# Shaping a minibinder against a Eubacteriales phosphoesterase

A tryptophan lies among the β-strands of this site on a phosphoesterase from Eubacteriales, forming a nonpolar patch with a tyrosine and an isoleucine. A 94-residue minibinder meets the site with its third strand and second helix. All structures and outcomes here are computed rather than measured, so every effect on binding is a prediction.

Target sequence: MEILVLSDSHGRVDHMVRAVEQFHPRQVLHLGDCVRDAQALERQFPQLPVTMVPGNCDWGQTGEPERLLEIEGVRILMMHGHTRHVKSSPMAAVYAAREYGADVLLFGHTHVPLVDYDGTLWVMNPGAAGDYTRPTCGLLTIRKGAVICSVQNISLGR

Starting binder: GLEEAERHAREFRRQVEEYIEELRRRFPSVLPLDRVELNVEVVVEGGKPIPRVRIRIGGMRMALHAEARKNFEKRVLFAMIFLESAAEILERNQ

Here is the predicted structure of the unmutated complex.
Amino acid sequence: MEILVLSDSHGRVDHMVRAVEQFHPRQVLHLGDCVRDAQALERQFPQLPVTMVPGNCDWGQTGEPERLLEIEGVRILMMHGHTRHVKSSPMAAVYAAREYGADVLLFGHTHVPLVDYDGTLWVMNPGAAGDYTRPTCGLLTIRKGAVICSVQNISLGR
Amino acid sequence: GLEEAERHAREFRRQVEEYIEELRRRFPSVLPLDRVELNVEVVVEGGKPIPRVRIRIGGMRMALHAEARKNFEKRVLFAMIFLESAAEILERNQ
Repeated sequence: MEILVLSDSHGRVDHMVRAVEQFHPRQVLHLGDCVRDAQALERQFPQLPVTMVPGNCDWGQTGEPERLLEIEGVRILMMHGHTRHVKSSPMAAVYAAREYGADVLLFGHTHVPLVDYDGTLWVMNPGAAGDYTRPTCGLLTIRKGAVICSVQNISLGR
Repeated sequence: GLEEAERHAREFRRQVEEYIEELRRRFPSVLPLDRVELNVEVVVEGGKPIPRVRIRIGGMRMALHAEARKNFEKRVLFAMIFLESAAEILERNQ
């Protein structure tokens, strides 16, 4: 099964719609900037579950800045990352993920796509779905008792 | 050490390349399977030789970063899952 990870859409709901059409995910995780974009995606696809966390541009949001999910036995810590200062270093976010016993750490904020597996923890930043020229997203694939993370270009069909 | 890490990197590449050949037979219409970028190299981090794997196909990519001995079979499985999923996605979107 595939789970689509989106972040930093900054108004480009159309890019996220293309990603849903491209990858046919079972659900979406949106890492913030902005929650209103994730809500618009929910309205576009009312049968597609969308889980979201607030980013630094979601001023006034009262939702939890970090969420720990369990999907198909996979523990996923998701955050925008601004509250863990990921622009300076991912280490505070990584330590939090290890403390929670997460299998996957998802963060955004930097607009720089990143994917790596260190032997116990997947770390992924899906990049910016709102990027004008090279929008990206992330994908969690859960198969055969394993989870893998990958970064994807969003095809704009041009 | 380094020699062992290089041996594991070569064996990883061999197994993944063999799986790519299998995927070409299963997905003959997916032309990006002819252009899989598979980089497997040993890097030294903190004095330890560590295999680094990067795979790219059709705008999709993954990376793995783990010690040569630990989780070798798991890393091969991850690469196989990624490549199979990518082939299915690319075929569906044609």

The binder's strand and an adjoining loop make backbone hydrogen bonds to target Tyr117, Val151 and Asn153. Its helix sets Phe78 against target Tyr117, Trp122 and Ile148, and offers two glutamates to target Arg143. Each variant is built from and compared with the parent, the best design so far.

## 1. S85A

Binder Ser85, in the second helix, hydrogen-bonds to target Glu2. The binder is changed by S85A, and what follows is a predicted enhancement of binding.

Ala85 only grazes target Glu2, Thr141 and Arg143. Elsewhere, backbone bonds to target Val151 and Asn153 give way to one with Gln152, and binder Lys74 reaches the backbone of target Gly119. Alanine favors helices more than serine does, which may outweigh the lost hydroxyl. S85A is carried forward.

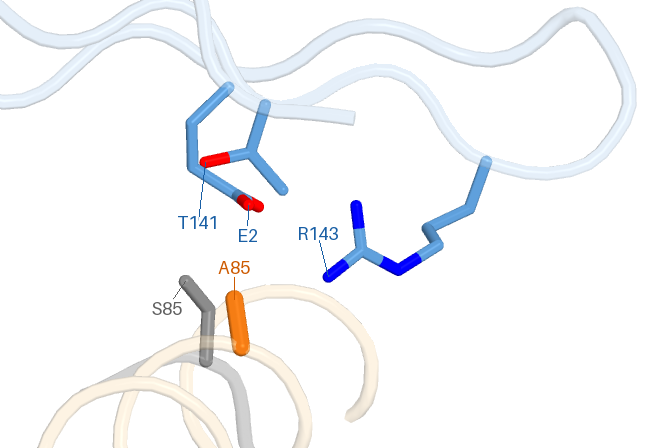
S85A, with the old side chain in gray, the new one in orange, and target Glu2, Thr141 and Arg143 in blue. The close-ups each come from a single predicted structure, whose polar contacts are dashed; the text goes by what most predictions agree on, which may be fewer bonds.

## 2. Q15R+R75I

Neither Gln15, in the binder's first helix, nor Arg75, in its second, has a lasting contact with the target. The short version for Q15R+R75I: better predicted binding.

The new residues also stay off the target, but the backbone bonds to target Val151 and Asn153 return. The benefit is presumably indirect and cannot be assigned to either mutation alone. Both join S85A in the parent.

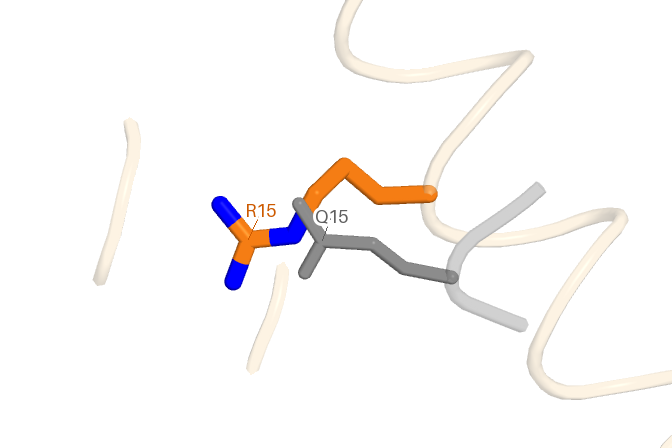
Q15R, with no target residue near enough to draw.

## 3. V42G+M60Q

Val42, in the binder's first strand, has no regular target partner, while Met60, in the third, rests against target Gln152. V42G+M60Q makes predicted binding far weaker.

No reliable bound arrangement emerges, so there are no contacts to interpret. Glycine may loosen the sheet and glutamine may spoil nonpolar packing, but this variant cannot separate the two. Neither is kept.

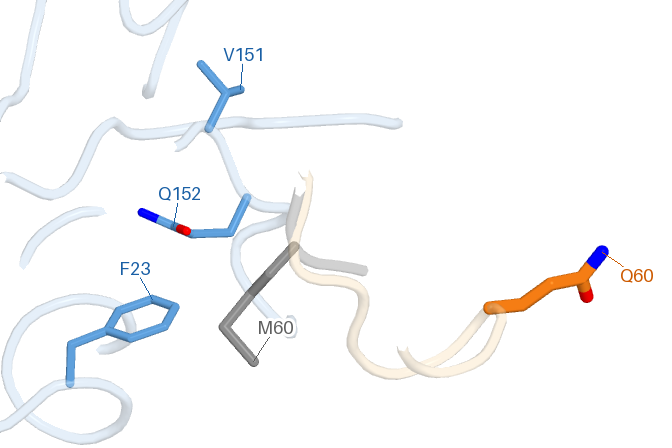
M60Q, with the variant laid onto the parent's pose beside target Phe23, Val151 and Gln152.

## 4. M60Q

Here binder Met60, which lies against target Gln152, changes alone. With M60Q in place, the target is expected to be engaged far less well than by the parent.

Gln60 hydrogen-bonds to target Asn153, but the binder shifts and loses its backbone bonds to that residue and target Val151. A new salt bridge from binder Arg69 to target Asp116 evidently does not compensate. The polar amide seems a poor substitute for methionine's nonpolar chain, and it causes a large loss even without V42G.

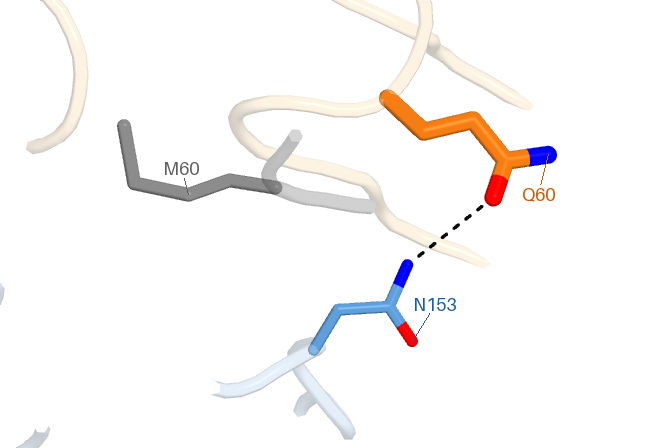
M60Q beside target Asn153, with the parent laid onto the variant's pose.

## 5. F78L

From the binder's second helix, Phe78 spans target Tyr117, Trp122, Ala146 and Ile148. Should F78L be made, recognition of the target is predicted to deteriorate.

Leu78 retains only Tyr117 and Ile148 of those four, and the salt bridge from binder Glu84 to target Arg143 disappears. Leucine is hydrophobic but probably too small to cover the patch as the ring does. Phe78 stays.

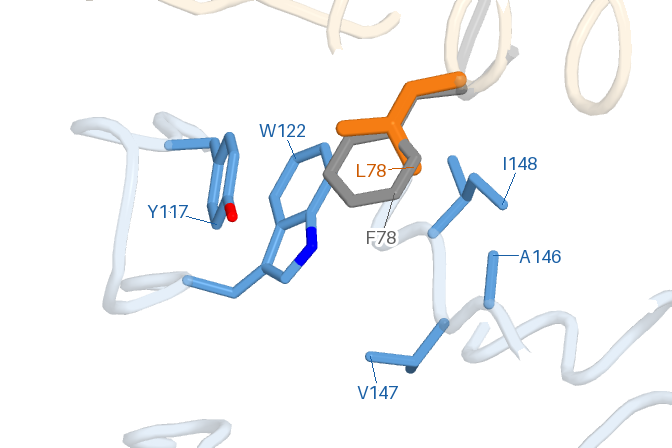
F78L among target Tyr117, Trp122, Ala146, Val147 and Ile148.

## 6. G59I+A85G

Gly59, in a binder loop, shares a backbone hydrogen bond with target Asn153, and binder Ala85 brushes target Glu2, Thr141 and Arg143. What is modeled in this case is G59I+A85G, and it appears to impair binding.

Ile59 loses that bond and only skims target Gln22, Phe23 and Gln152, while Gly85 lightly touches target Glu2 and Arg143. A branched residue may restrict the loop, glycine may weaken the helix, or both. The pair is dropped.

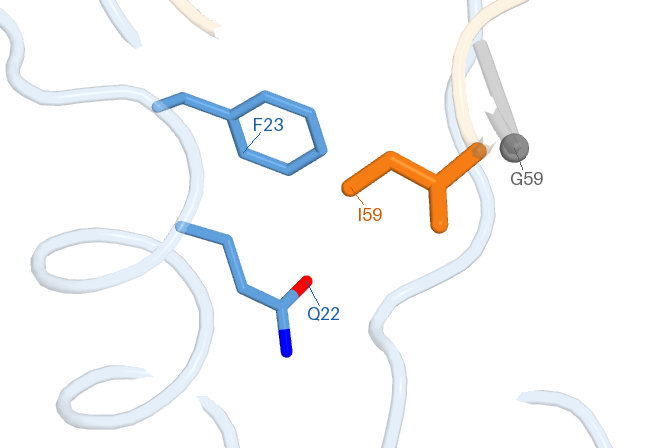
G59I near target Gln22 and Phe23, with the parent laid onto the variant's pose.

## 7. E73R

Glu73 sits in the binder's second helix without a steady target partner. E73R reverses its charge, and what follows for predicted binding is no net effect.

Arg73 finds no partner either, suggesting that charge matters little here. The parent is retained.

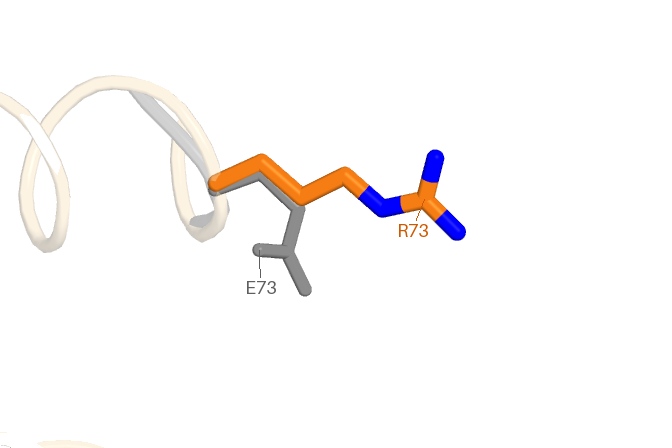
E73R, with no target residue within drawing range.

## 8. M80K

Binder Met80, on the same helix, also lacks a persistent target contact. The short version for M80K: likely no change in computed binding.

Lys80 stays clear of the target, and its flexible chain can probably hold the charge in water. The mutation is not adopted.

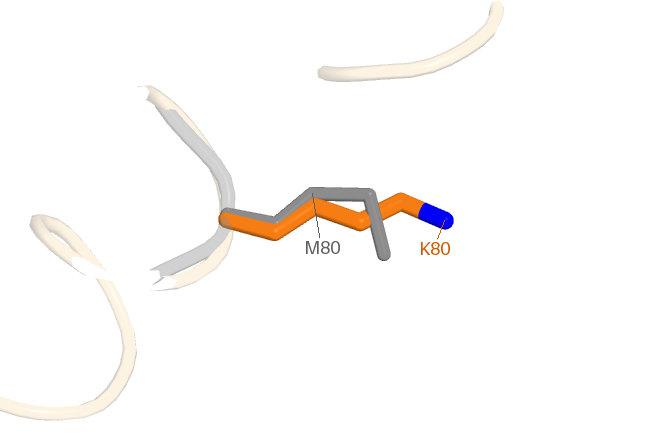
M80K, with no target residue close enough to show.

## 9. M60Y

M60Y puts an aromatic ring on the binder's third strand, where methionine meets target Gln152. The mutation makes modeled binding weaker.

Tyr60 leans on target Phe23 instead, and the backbone bonds to target Val151 and Asn153 are lost. Together with the glutamine result, this suggests that the position suits a side chain both nonpolar and flexible. Met60 stays.

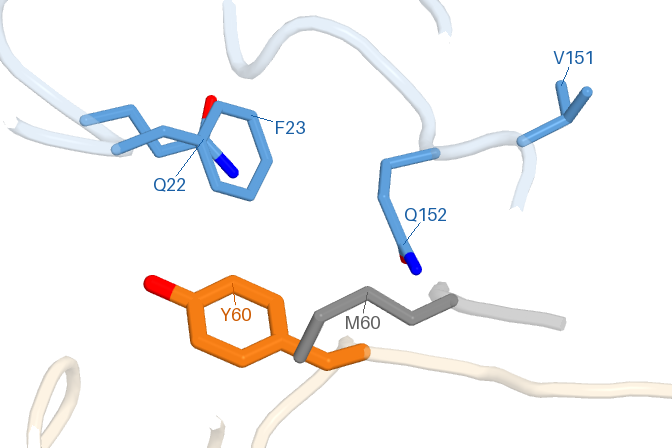
M60Y with target Gln22, Phe23, Val151 and Gln152.

## 10. P51A

Pro51, in the binder's second strand, makes no sustained contact with the target. With P51A in place, the target is predicted to be engaged about as well as by the parent.

Ala51 makes none either. The backbone bonds to target Val151 and Asn153 are replaced by hydrogen bonds from binder Arg61 to target Gln152 and Asn153, so this exchange need not be costly in itself. The parent stands.

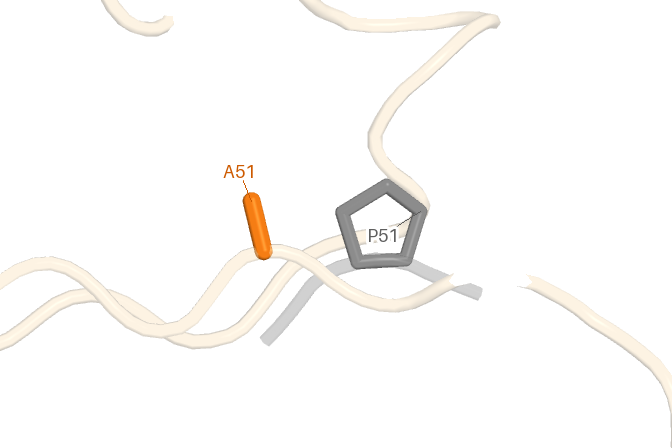
P51A, with no target residue near enough to appear.

## 11. L64Y+R92I

Leu64, on the binder's third strand, presses against target Tyr117, while Arg92, on its second helix, hydrogen-bonds to target His24 and the backbone of target Phe23. Should L64Y+R92I be made, recognition is expected to deteriorate sharply.

The binder shifts, leaving Tyr64 in glancing contact with target Trp122, Ile148, Cys149 and Ser150. Ile92 lies against target His24, but its side chain cannot hydrogen-bond. Either added bulk or lost polar anchoring could be responsible, and neither mutation is kept.

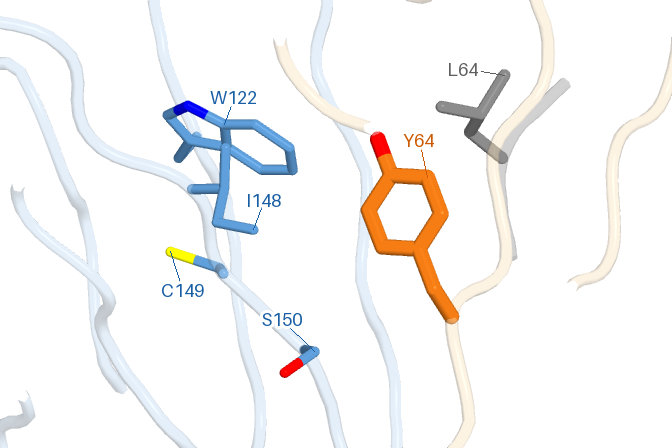
L64Y near target Trp122, Ile148, Cys149 and Ser150, with the parent laid onto the variant's pose.

## 12. I81V

Ile81, in the binder's second helix, nestles against target Arg143 and Ile148. What is modeled here is I81V, and it appears to leave binding essentially unaffected.

Val81 keeps both partners and adds target Ala146, which binder Leu77 now touches too. Repacking plausibly makes up for the missing carbon. The parent keeps Ile81.

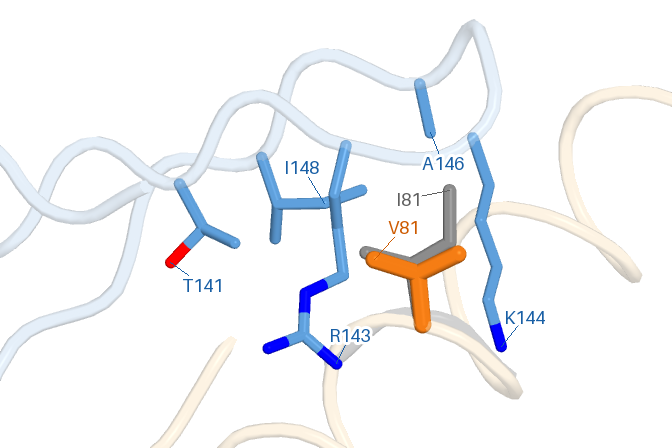
I81V with target Thr141, Arg143, Lys144, Ala146 and Ile148.

## 13. N71G+A85G

In the binder's second helix, Asn71 just reaches target Gly119, and Ala85 grazes target Glu2, Thr141 and Arg143. The binder is changed by N71G+A85G, and what follows is a large predicted impairment of binding.

Gly71 has no stable target contact, and Gly85 no longer reaches target Thr141. Such faint contacts hardly explain the loss. Two glycines may instead destabilize the helix, though their separate effects are unknown. Both are discarded.

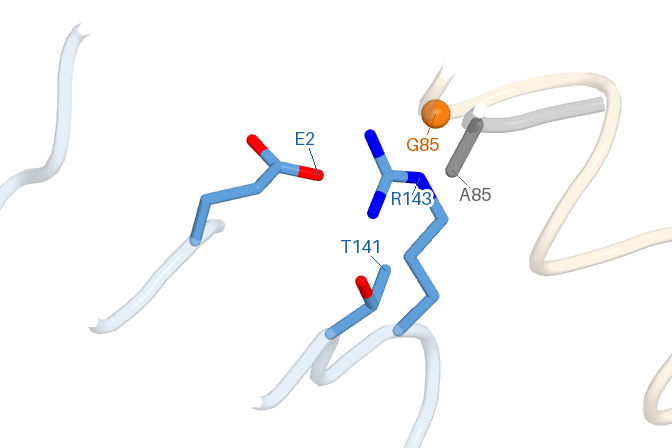
A85G with target Glu2, Thr141 and Arg143.

## 14. E84A

Binder Glu84 forms a salt bridge from the second helix to target Arg143. E84A makes computed binding weaker.

Ala84 loses touch with the target, and the strand's hydrogen bonds rearrange as they do with P51A. Since that exchange can be harmless and alanine suits helices, the missing charge pair is the likeliest cause. Glu84 stays.

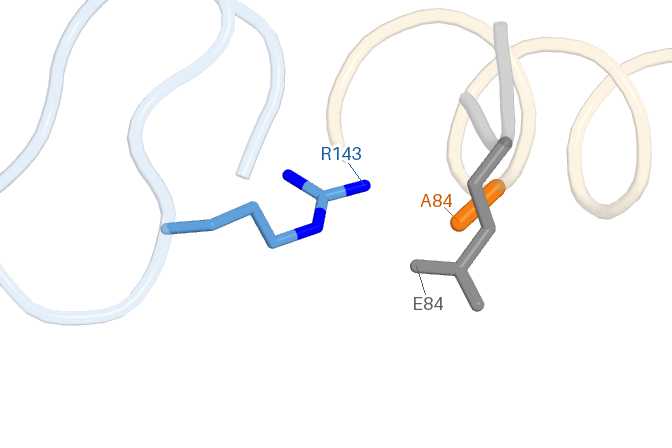
E84A beside target Arg143.

## 15. E88P

One helical turn along, binder Glu88 also pairs with target Arg143. With E88P in place, the target is predicted to be engaged far less well than by the parent.

Pro88 holds no target contact, and binder Arg92 loses its bond to the backbone of target Phe23. Proline lacks the backbone NH that a helix needs, so distortion probably compounds the lost salt bridge. It is not kept.

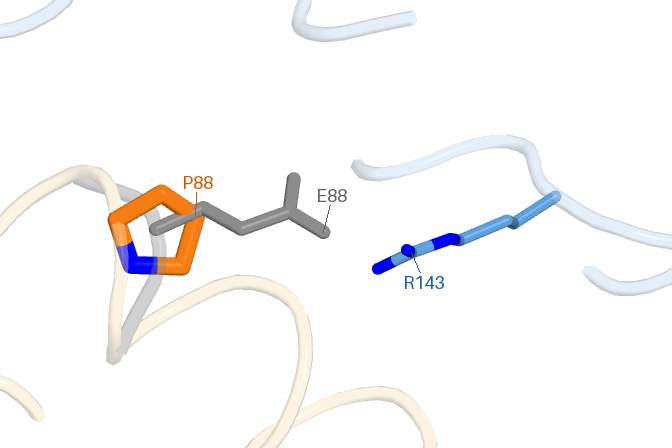
E88P beside target Arg143.

## What the target asks of a binder

The best design is variant 2, which carries Q15R+R75I+S85A. It is predicted to bind better than the starting binder, with a confidently modeled interface.

Final binder: GLEEAERHAREFRRRVEEYIEELRRRFPSVLPLDRVELNVEVVVEGGKPIPRVRIRIGGMRMALHAEARKNFEKIVLFAMIFLEAAAEILERNQ

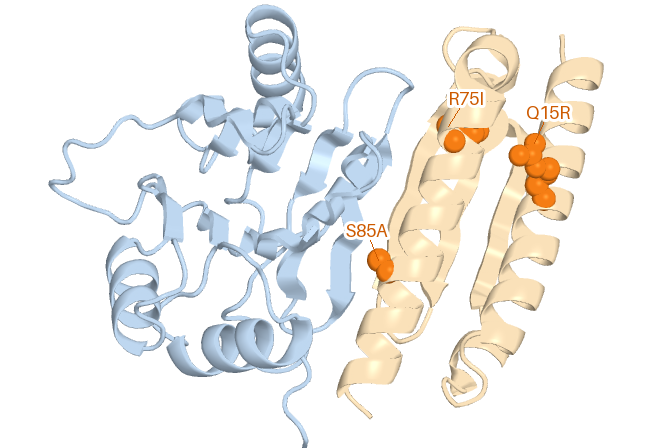
The final complex, with the target in pale blue, the binder in pale orange and the side chains from Q15R+R75I+S85A as orange spheres.

Along the binder's third strand, the predictions favor backbone pairing with the target and a flexible, nonpolar methionine at position 60. Along its second helix, they favor a broad aromatic ring at 78 over target Tyr117 and Trp122, glutamates at 84 and 88 for target Arg143, and alanine over serine at 85. Binder position 81 accepts either isoleucine or valine, and positions 73 and 80 tolerate positive charge.

Binder Arg15 and Ile75 are supported only as a pair, as is the retention of Leu64 and Arg92. The predictions disfavor glutamine or tyrosine at binder position 60, leucine at 78, and the removal of an acidic partner for target Arg143. They also argue against proline or glycine in the contact helix, although glycine is tested only in double mutants.